# Design review: a minibinder for ubiquitin-related modifier 1

The target is ubiquitin-related modifier 1 from leotiomyceta, and the binder is a helical minibinder of 68 residues.

Target sequence: MAEATAEKETPLVSITVEFSGGLEMLFSDQRQHKLVIPAHDKDSKPVTIAYLIDYLCQHVMKDSRKELFVLDNHIRPGILVLINDADWELEGEESYEVQSGDNILFVSTLHGG

Starting binder: GLSPREREEANRFLRGVFNMVIDKFKGQFTAEEVRQLREAANAENPTYEGFQRVLVAAQRAATARAAQ

Predicted structure:
């Protein structure tokens, strides 16, 4: 009798995303967001910062002004991205594979207070 | 474009953000690296690109020191 529902052992990553420099206004005025996301995208590739940015726009952002965060499917120039306190240029930028326990900080340097 | 007041406000905002970033991470930097970061942050017309370049350089140097 196979009554037990097998819990999905879907790989997940648990991360903290933080916003500063005014970006928190796009995300419910909440600075810190603890997220659990899939470890792999729909093509079975490890999820990256690029995936996370899209996820944030689709599922977390509560403001219509997406252009303050993303332009042309990339993070807007003028936003600093820090992965575990290091500028993302040191980690591979959009291609960095997100790991459980990561802290990703987005800081807007754009005027807007 | 921007009025002089709007430009001053934008620059003040940038200086605030950049100095907050410096304060968050300065413990890993040498005094000279901090000075270079402060110079970029407190420029008359600070820019994202100018500050980021100095920050990345300082962090690369700090990473290299930690690996020794």
């Amino acid at each position: 009798m196979a009554e037990a529902t097998a819990e999905k052992e879907t790989p997940l990553v648990s991360i903290t995303v933080e916003f500063s420099g005014g970006l928190e206004m796009l995300f419910s005025d909440q600075r810190q967001h603890k997220l659990v996301i899939p470890a792999h995208d729909k093509d079975s590739k490890p999820v990256t910062i690029a995936y996370l940015i899209d996820y944030l726009c689709q599922h977390v952002m509560k403001d219509s002004r997406k252009e303050l965060f993303v332009l042309d499917n990339h993070i807007r120039p003028g936003i600093l991205v820090l992965i575990n306190d290091a500028d993302w240029e040191l980690e591979g930028e959009e291609s960095y594979e997100v790991q459980s326990g990561d802290n990703i900080l987005f800081v807007s340097t754009l005027h807007g207070g | 474009g921007l009025s002089p007041r709007e430009r001053e406000e934008a620059n003040r905002f940038l200086r605030g953000v950049f100095n907050m970033v410096i304060d968050k991470f300065k413990g890993q930097f040498t005094a000279e690296e901090v000075r270079q970061l402060r110079e970029a942050a407190n420029a008359e017309n600070p820019t994202y690109e100018g500050f980021q370049r100095v920050l990345v350089a300082a962090q690369r140097a700090a990473t290299a020191r930690a690996a020794q």

The site spans a set of target strands, which carry Glu18, Leu80, Leu82, Leu105 and Val107, and the loops around them. It also takes in an acidic stretch from Asp85 to Leu90 and, near the target's C-terminus, Thr109 to His111. The binder meets this surface with helices 1 and 3.

Every structure and every effect on binding described here is computed, with nothing measured experimentally. Each mutant is compared with the baseline, meaning the best design up to that point.

## 1. V21S

V21S, in helix 1, is predicted to be strongly deleterious. Binder Val21 only grazes target Leu80, yet the serine mutant cannot be placed reliably on the target. So light a contact explains little, though valine may help keep the interface or the binder's core hydrophobic. Val21 stays.

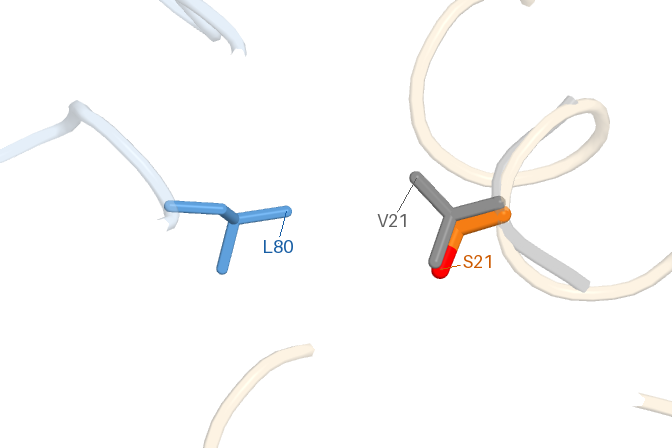
V21S overlaid on the baseline pose near target Leu80, with the old side chain gray, the new one orange and target residues blue. Throughout, dashed lines are the polar contacts of just the one model drawn; some don't hold up in repeat predictions, and the text doesn't count them.

## 2. Q59R

Predicted affinity falls sharply with Q59R in helix 3. Binder Gln59 hydrogen-bonds to the backbone of target Asp85 and Asp87 and rests against Ala86 and Leu90. With arginine, no dependable binding pose emerges. A positive charge might seem suited to this acidic stretch, but the longer side chain probably cannot reproduce the amide's fit to the backbone. Gln59 is kept.

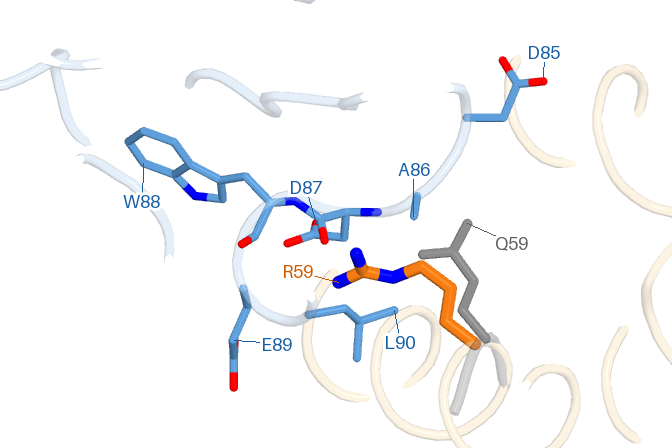
Q59R overlaid on the baseline pose, with target Asp85 through Leu90.

## 3. K24R

The modelled interaction gets much stronger with K24R in helix 1. Binder Lys24 simply lies against target Leu105. Arginine keeps that contact and adds salt bridges to target Glu18 and Asp85 and a hydrogen bond to Asn103. Its broad guanidinium group probably helps by engaging several partners at once. Binder Gln52 also gains a hydrogen bond to target Glu89. This mutant becomes the baseline.

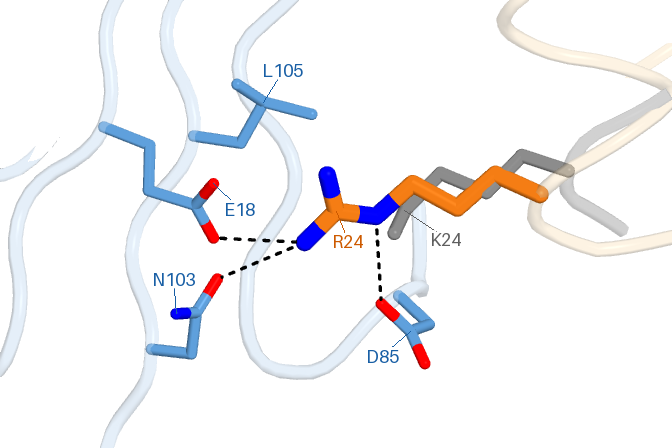
K24R with target Glu18, Asp85, Asn103 and Leu105.

## 4. F18H

F18H, in helix 1, lowers predicted affinity. Binder Phe18 packs against target Thr109, which histidine hardly reaches, and binder Gln52 loses its hydrogen bond to target Glu89. The smaller, more polar ring seems to cover the threonine less well, so Phe18 remains.

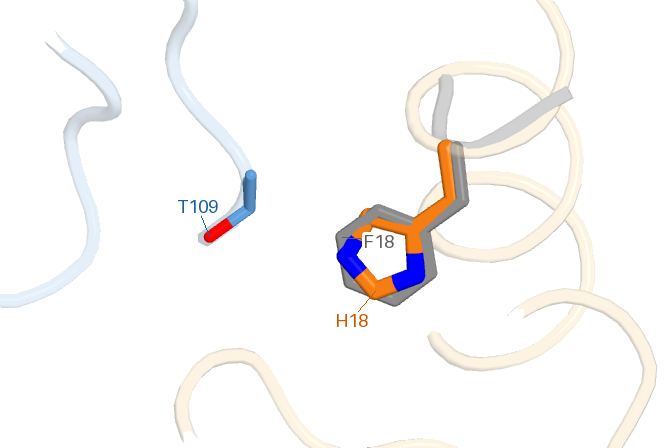
F18H beside target Thr109.

## 5. F25K

With F25K in helix 1, the modelled interaction gets far weaker. Binder Phe25 sits against target Leu82 and Asp85. Lysine still touches Asp85 and hydrogen-bonds to its backbone, but leaves Leu82. Binder Gln52 also loses its hydrogen bonds to target Asp87 and Glu89. The new polar contact apparently cannot make up for these losses, and the mutation is dropped.

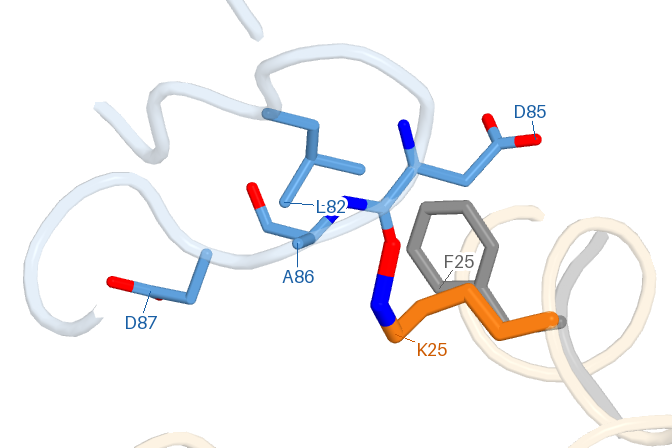
F25K with target Leu82, Asp85, Ala86 and Asp87.

## 6. V17H

A large fall in predicted affinity follows V17H in helix 1. Binder Val17 lightly brushes target Gly21, Val107, Ser108 and Thr109, whereas the histidine mutant has no trustworthy pose. This space may be too tight for a polar ring. The baseline is unchanged.

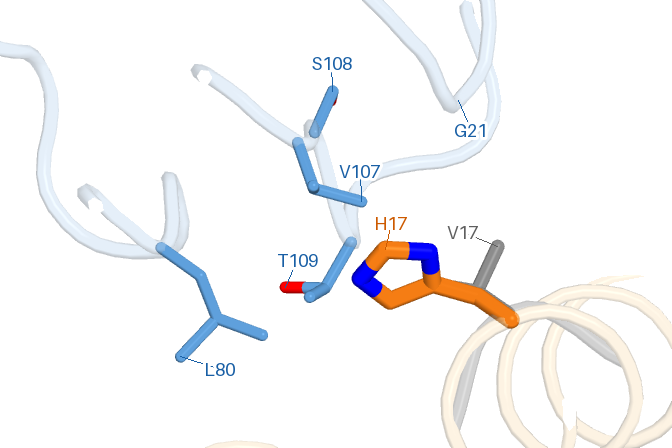
V17H overlaid on the baseline pose, with target Gly21, Leu80 and Val107 through Thr109.

## 7. V17I

V17I is predicted to be deleterious. Isoleucine turns valine's glancing contacts with target Gly21 and Val107 into closer packing, so the contacts alone do not explain the loss. Together with the histidine result, it suggests that even a little extra bulk is unwelcome here. Binder Val17 is retained.

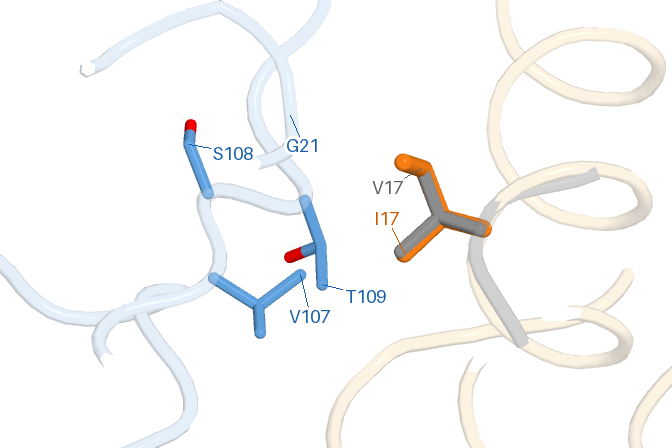
V17I with target Gly21, Val107, Ser108 and Thr109.

## 8. Q52H

Predicted affinity rises with Q52H in helix 3. Like glutamine, histidine lies against target Leu80 and Asp87 and hydrogen-bonds to Asp87, although the bond to Glu89 disappears. Elsewhere, binder Gln28 gains a hydrogen bond to the backbone of target Asp85. That bond, or the stiffer ring, may account for the gain. His52 is carried forward.

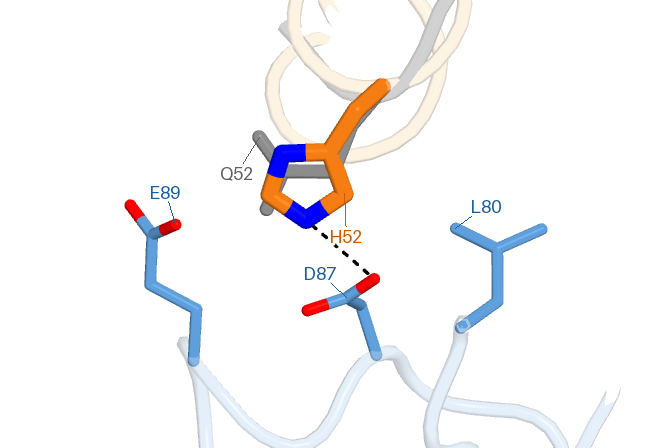
Q52H with target Leu80, Asp87 and Glu89.

## 9. L14K

L14K, in helix 1, is predicted to be beneficial. Lysine largely gives up leucine's contact with target Thr109, and binder Val17 now packs there while binder Tyr48 no longer does. Hydrogen bonds from binder Arg24 to target Asn103 and from binder Gln28 to target Asp85 are lost. These changes offer no clear explanation, though added positive charge may suit an acidic target. Lys14 joins the baseline.

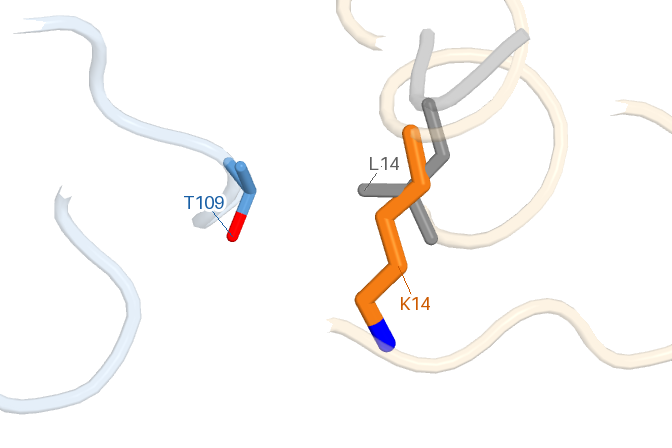
L14K beside target Thr109.

## 10. F25L

F25L strengthens the modelled interaction. Leucine preserves phenylalanine's contacts with target Leu82 and Asp85. Around it, binder Arg24 and Gln28 re-form their salt bridge and backbone hydrogen bond with Asp85, and binder Gln59 settles against target Leu90, while binder His52 leaves target Leu80. The smaller hydrophobic side chain plausibly lets its neighbours approach the acidic loop. This mutant is the new baseline.

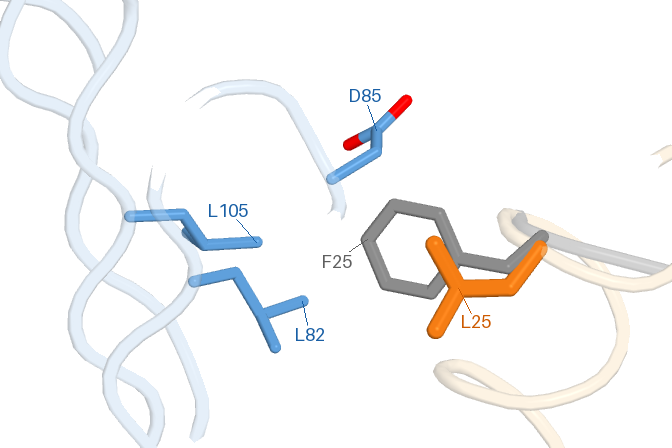
F25L with target Leu82, Asp85 and Leu105.

## 11. L25E

Predicted affinity drops steeply with L25E. Binder Leu25 rests on target Leu82 and Asp85, but glutamate leaves the binder's placement uncertain. A carboxylate here would probably be both poorly solvated beside the leucine and repelled by the aspartate. Leu25 stays.

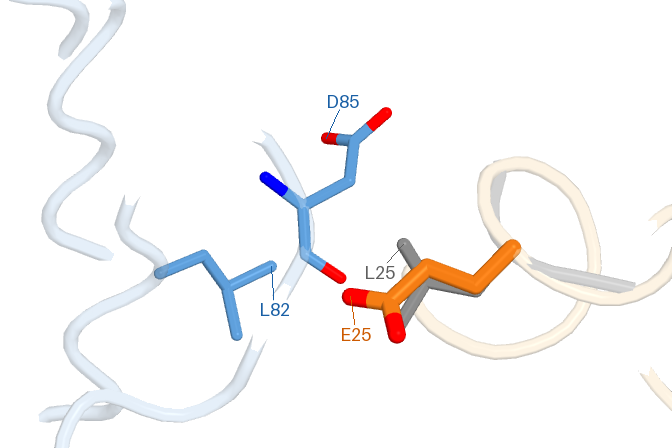
L25E overlaid on the baseline pose, with target Leu82 and Asp85.

## 12. L25Y

The modelled interaction gets weaker with L25Y. Tyrosine keeps the contacts with target Leu82 and Asp85 and extends to Leu105, and binder His52 returns to target Leu80. However, binder Arg24 loses its salt bridge to Asp85. The large ring may disturb polar contacts worth more than the added packing, and the mutation is set aside.

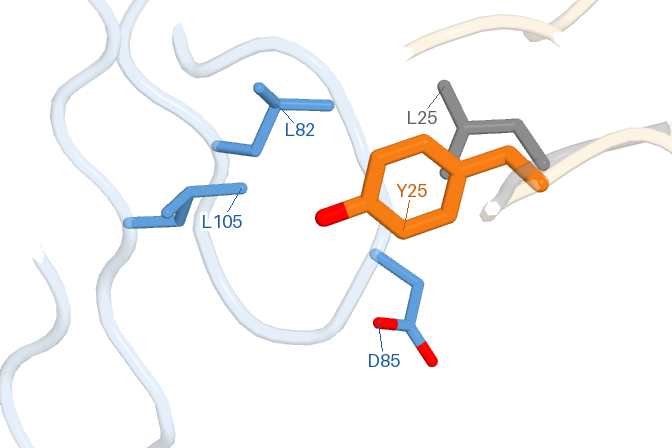
L25Y with target Leu82, Asp85 and Leu105.

## 13. Q59Y

Q59Y is predicted to be highly deleterious. It removes the amide that hydrogen-bonds to the backbone of target Asp85 and Asp87, and no reliable pose results. As with arginine, a larger side chain seems unable to take glutamine's place against this loop. Binder Gln59 remains.

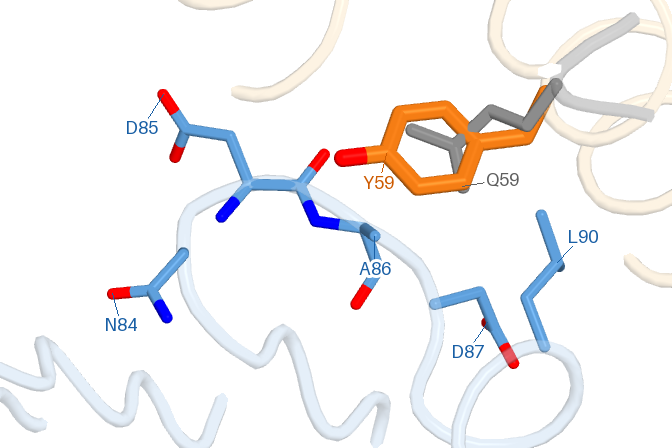
Q59Y overlaid on the baseline pose, with target Asn84 through Asp87 and Leu90.

## 14. H52K

H52K is predicted to be neutral. Lysine trades histidine's hydrogen bond and packing with target Asp87 for salt bridges to Asp87 and Glu89. Binder Arg24 regains its bond to target Asn103 and binder Phe51 meets target Leu80, but binder Val56 loses contact with target Leu90. The gains and losses appear to cancel, so the baseline keeps His52.

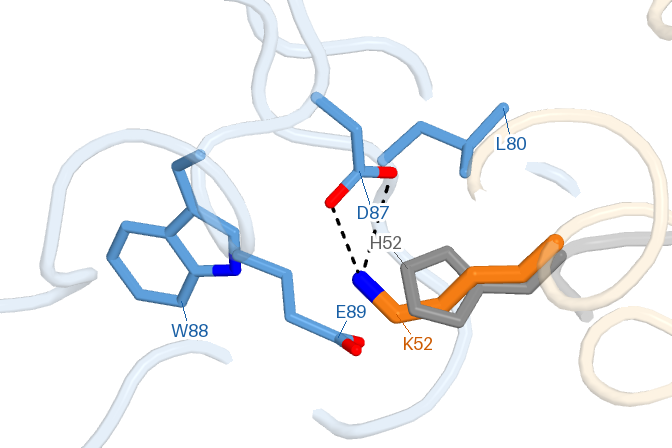
H52K with target Leu80, Asp87, Trp88 and Glu89.

## 15. T63V

Predicted affinity holds about level with T63V in helix 3. Threonine and valine both merely skim target Leu90, which suggests that this position is too peripheral for the swap to matter. Binder Thr63 is kept.

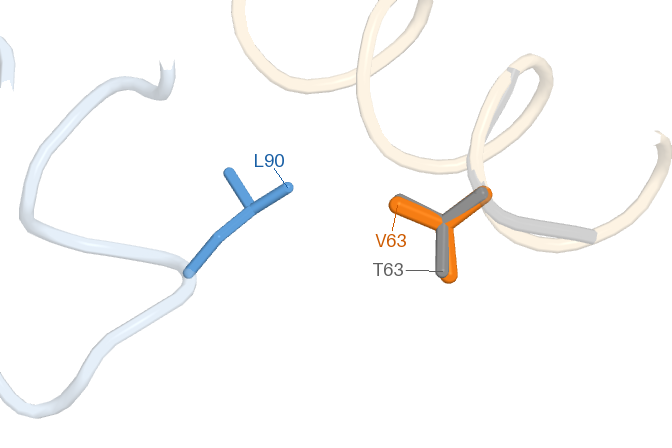
T63V beside target Leu90.

## 16. R60Y

R60Y, in helix 3, leaves the modelled interaction essentially unchanged. Tyrosine retains arginine's contact with target Leu90 but loses the salt bridge to Glu89. That bridge may contribute little, or the ring may compensate for it. Binder Arg60 stays.

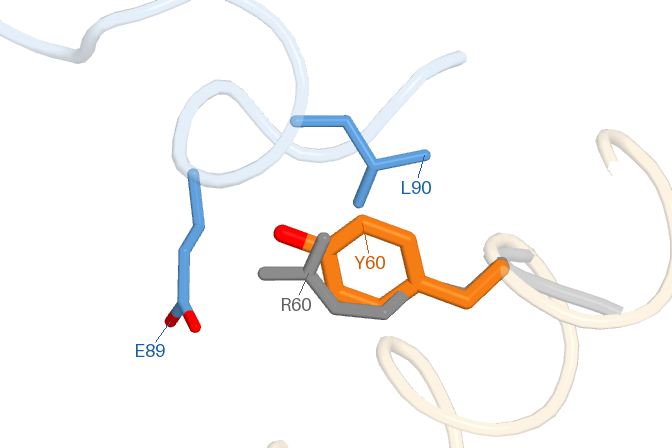
R60Y with target Glu89 and Leu90.

## The final design and what the target favors

The best design carries L14K, K24R, F25L and Q52H. It is predicted to bind far better than the start, and its interface is modelled with confidence.

Final binder: GLSPREREEANRFKRGVFNMVIDRLKGQFTAEEVRQLREAANAENPTYEGFHRVLVAAQRAATARAAQ

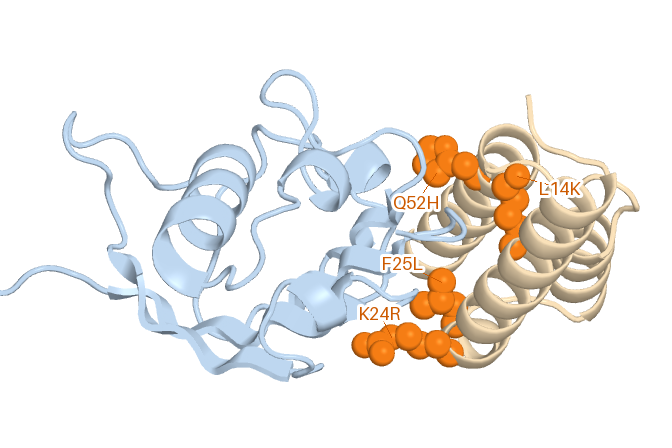
The final complex, with the target pale blue, the binder pale orange and the side chains changed by L14K, K24R, F25L and Q52H as orange spheres.

The predictions favor well-fitted polar contacts along the target's acidic stretch. Binder position 59 calls for glutamine to meet the backbone of target Asp85 and Asp87, and position 24 for arginine to bridge target Glu18 and Asp85. At binder position 52, facing target Asp87, histidine and lysine serve about equally.

Along binder helix 1, they favor hydrophobic side chains of the appropriate size: leucine at 25 against target Leu82, valines at 17 and 21, and phenylalanine at 18 against target Thr109. Position 14 is an exception, where lysine outperforms leucine. Binder Phe13, Gln28, Tyr48 and Val56 also contact the target but are untested, while positions 60 and 63 each tolerate the one substitution tried.

The predictions argue against a charge or tyrosine at binder position 25, extra bulk at 17 or 59, and smaller, more polar residues at 18 or 21. Added contacts do not by themselves raise predicted affinity, so each side chain is best judged together with its effect on its neighbours.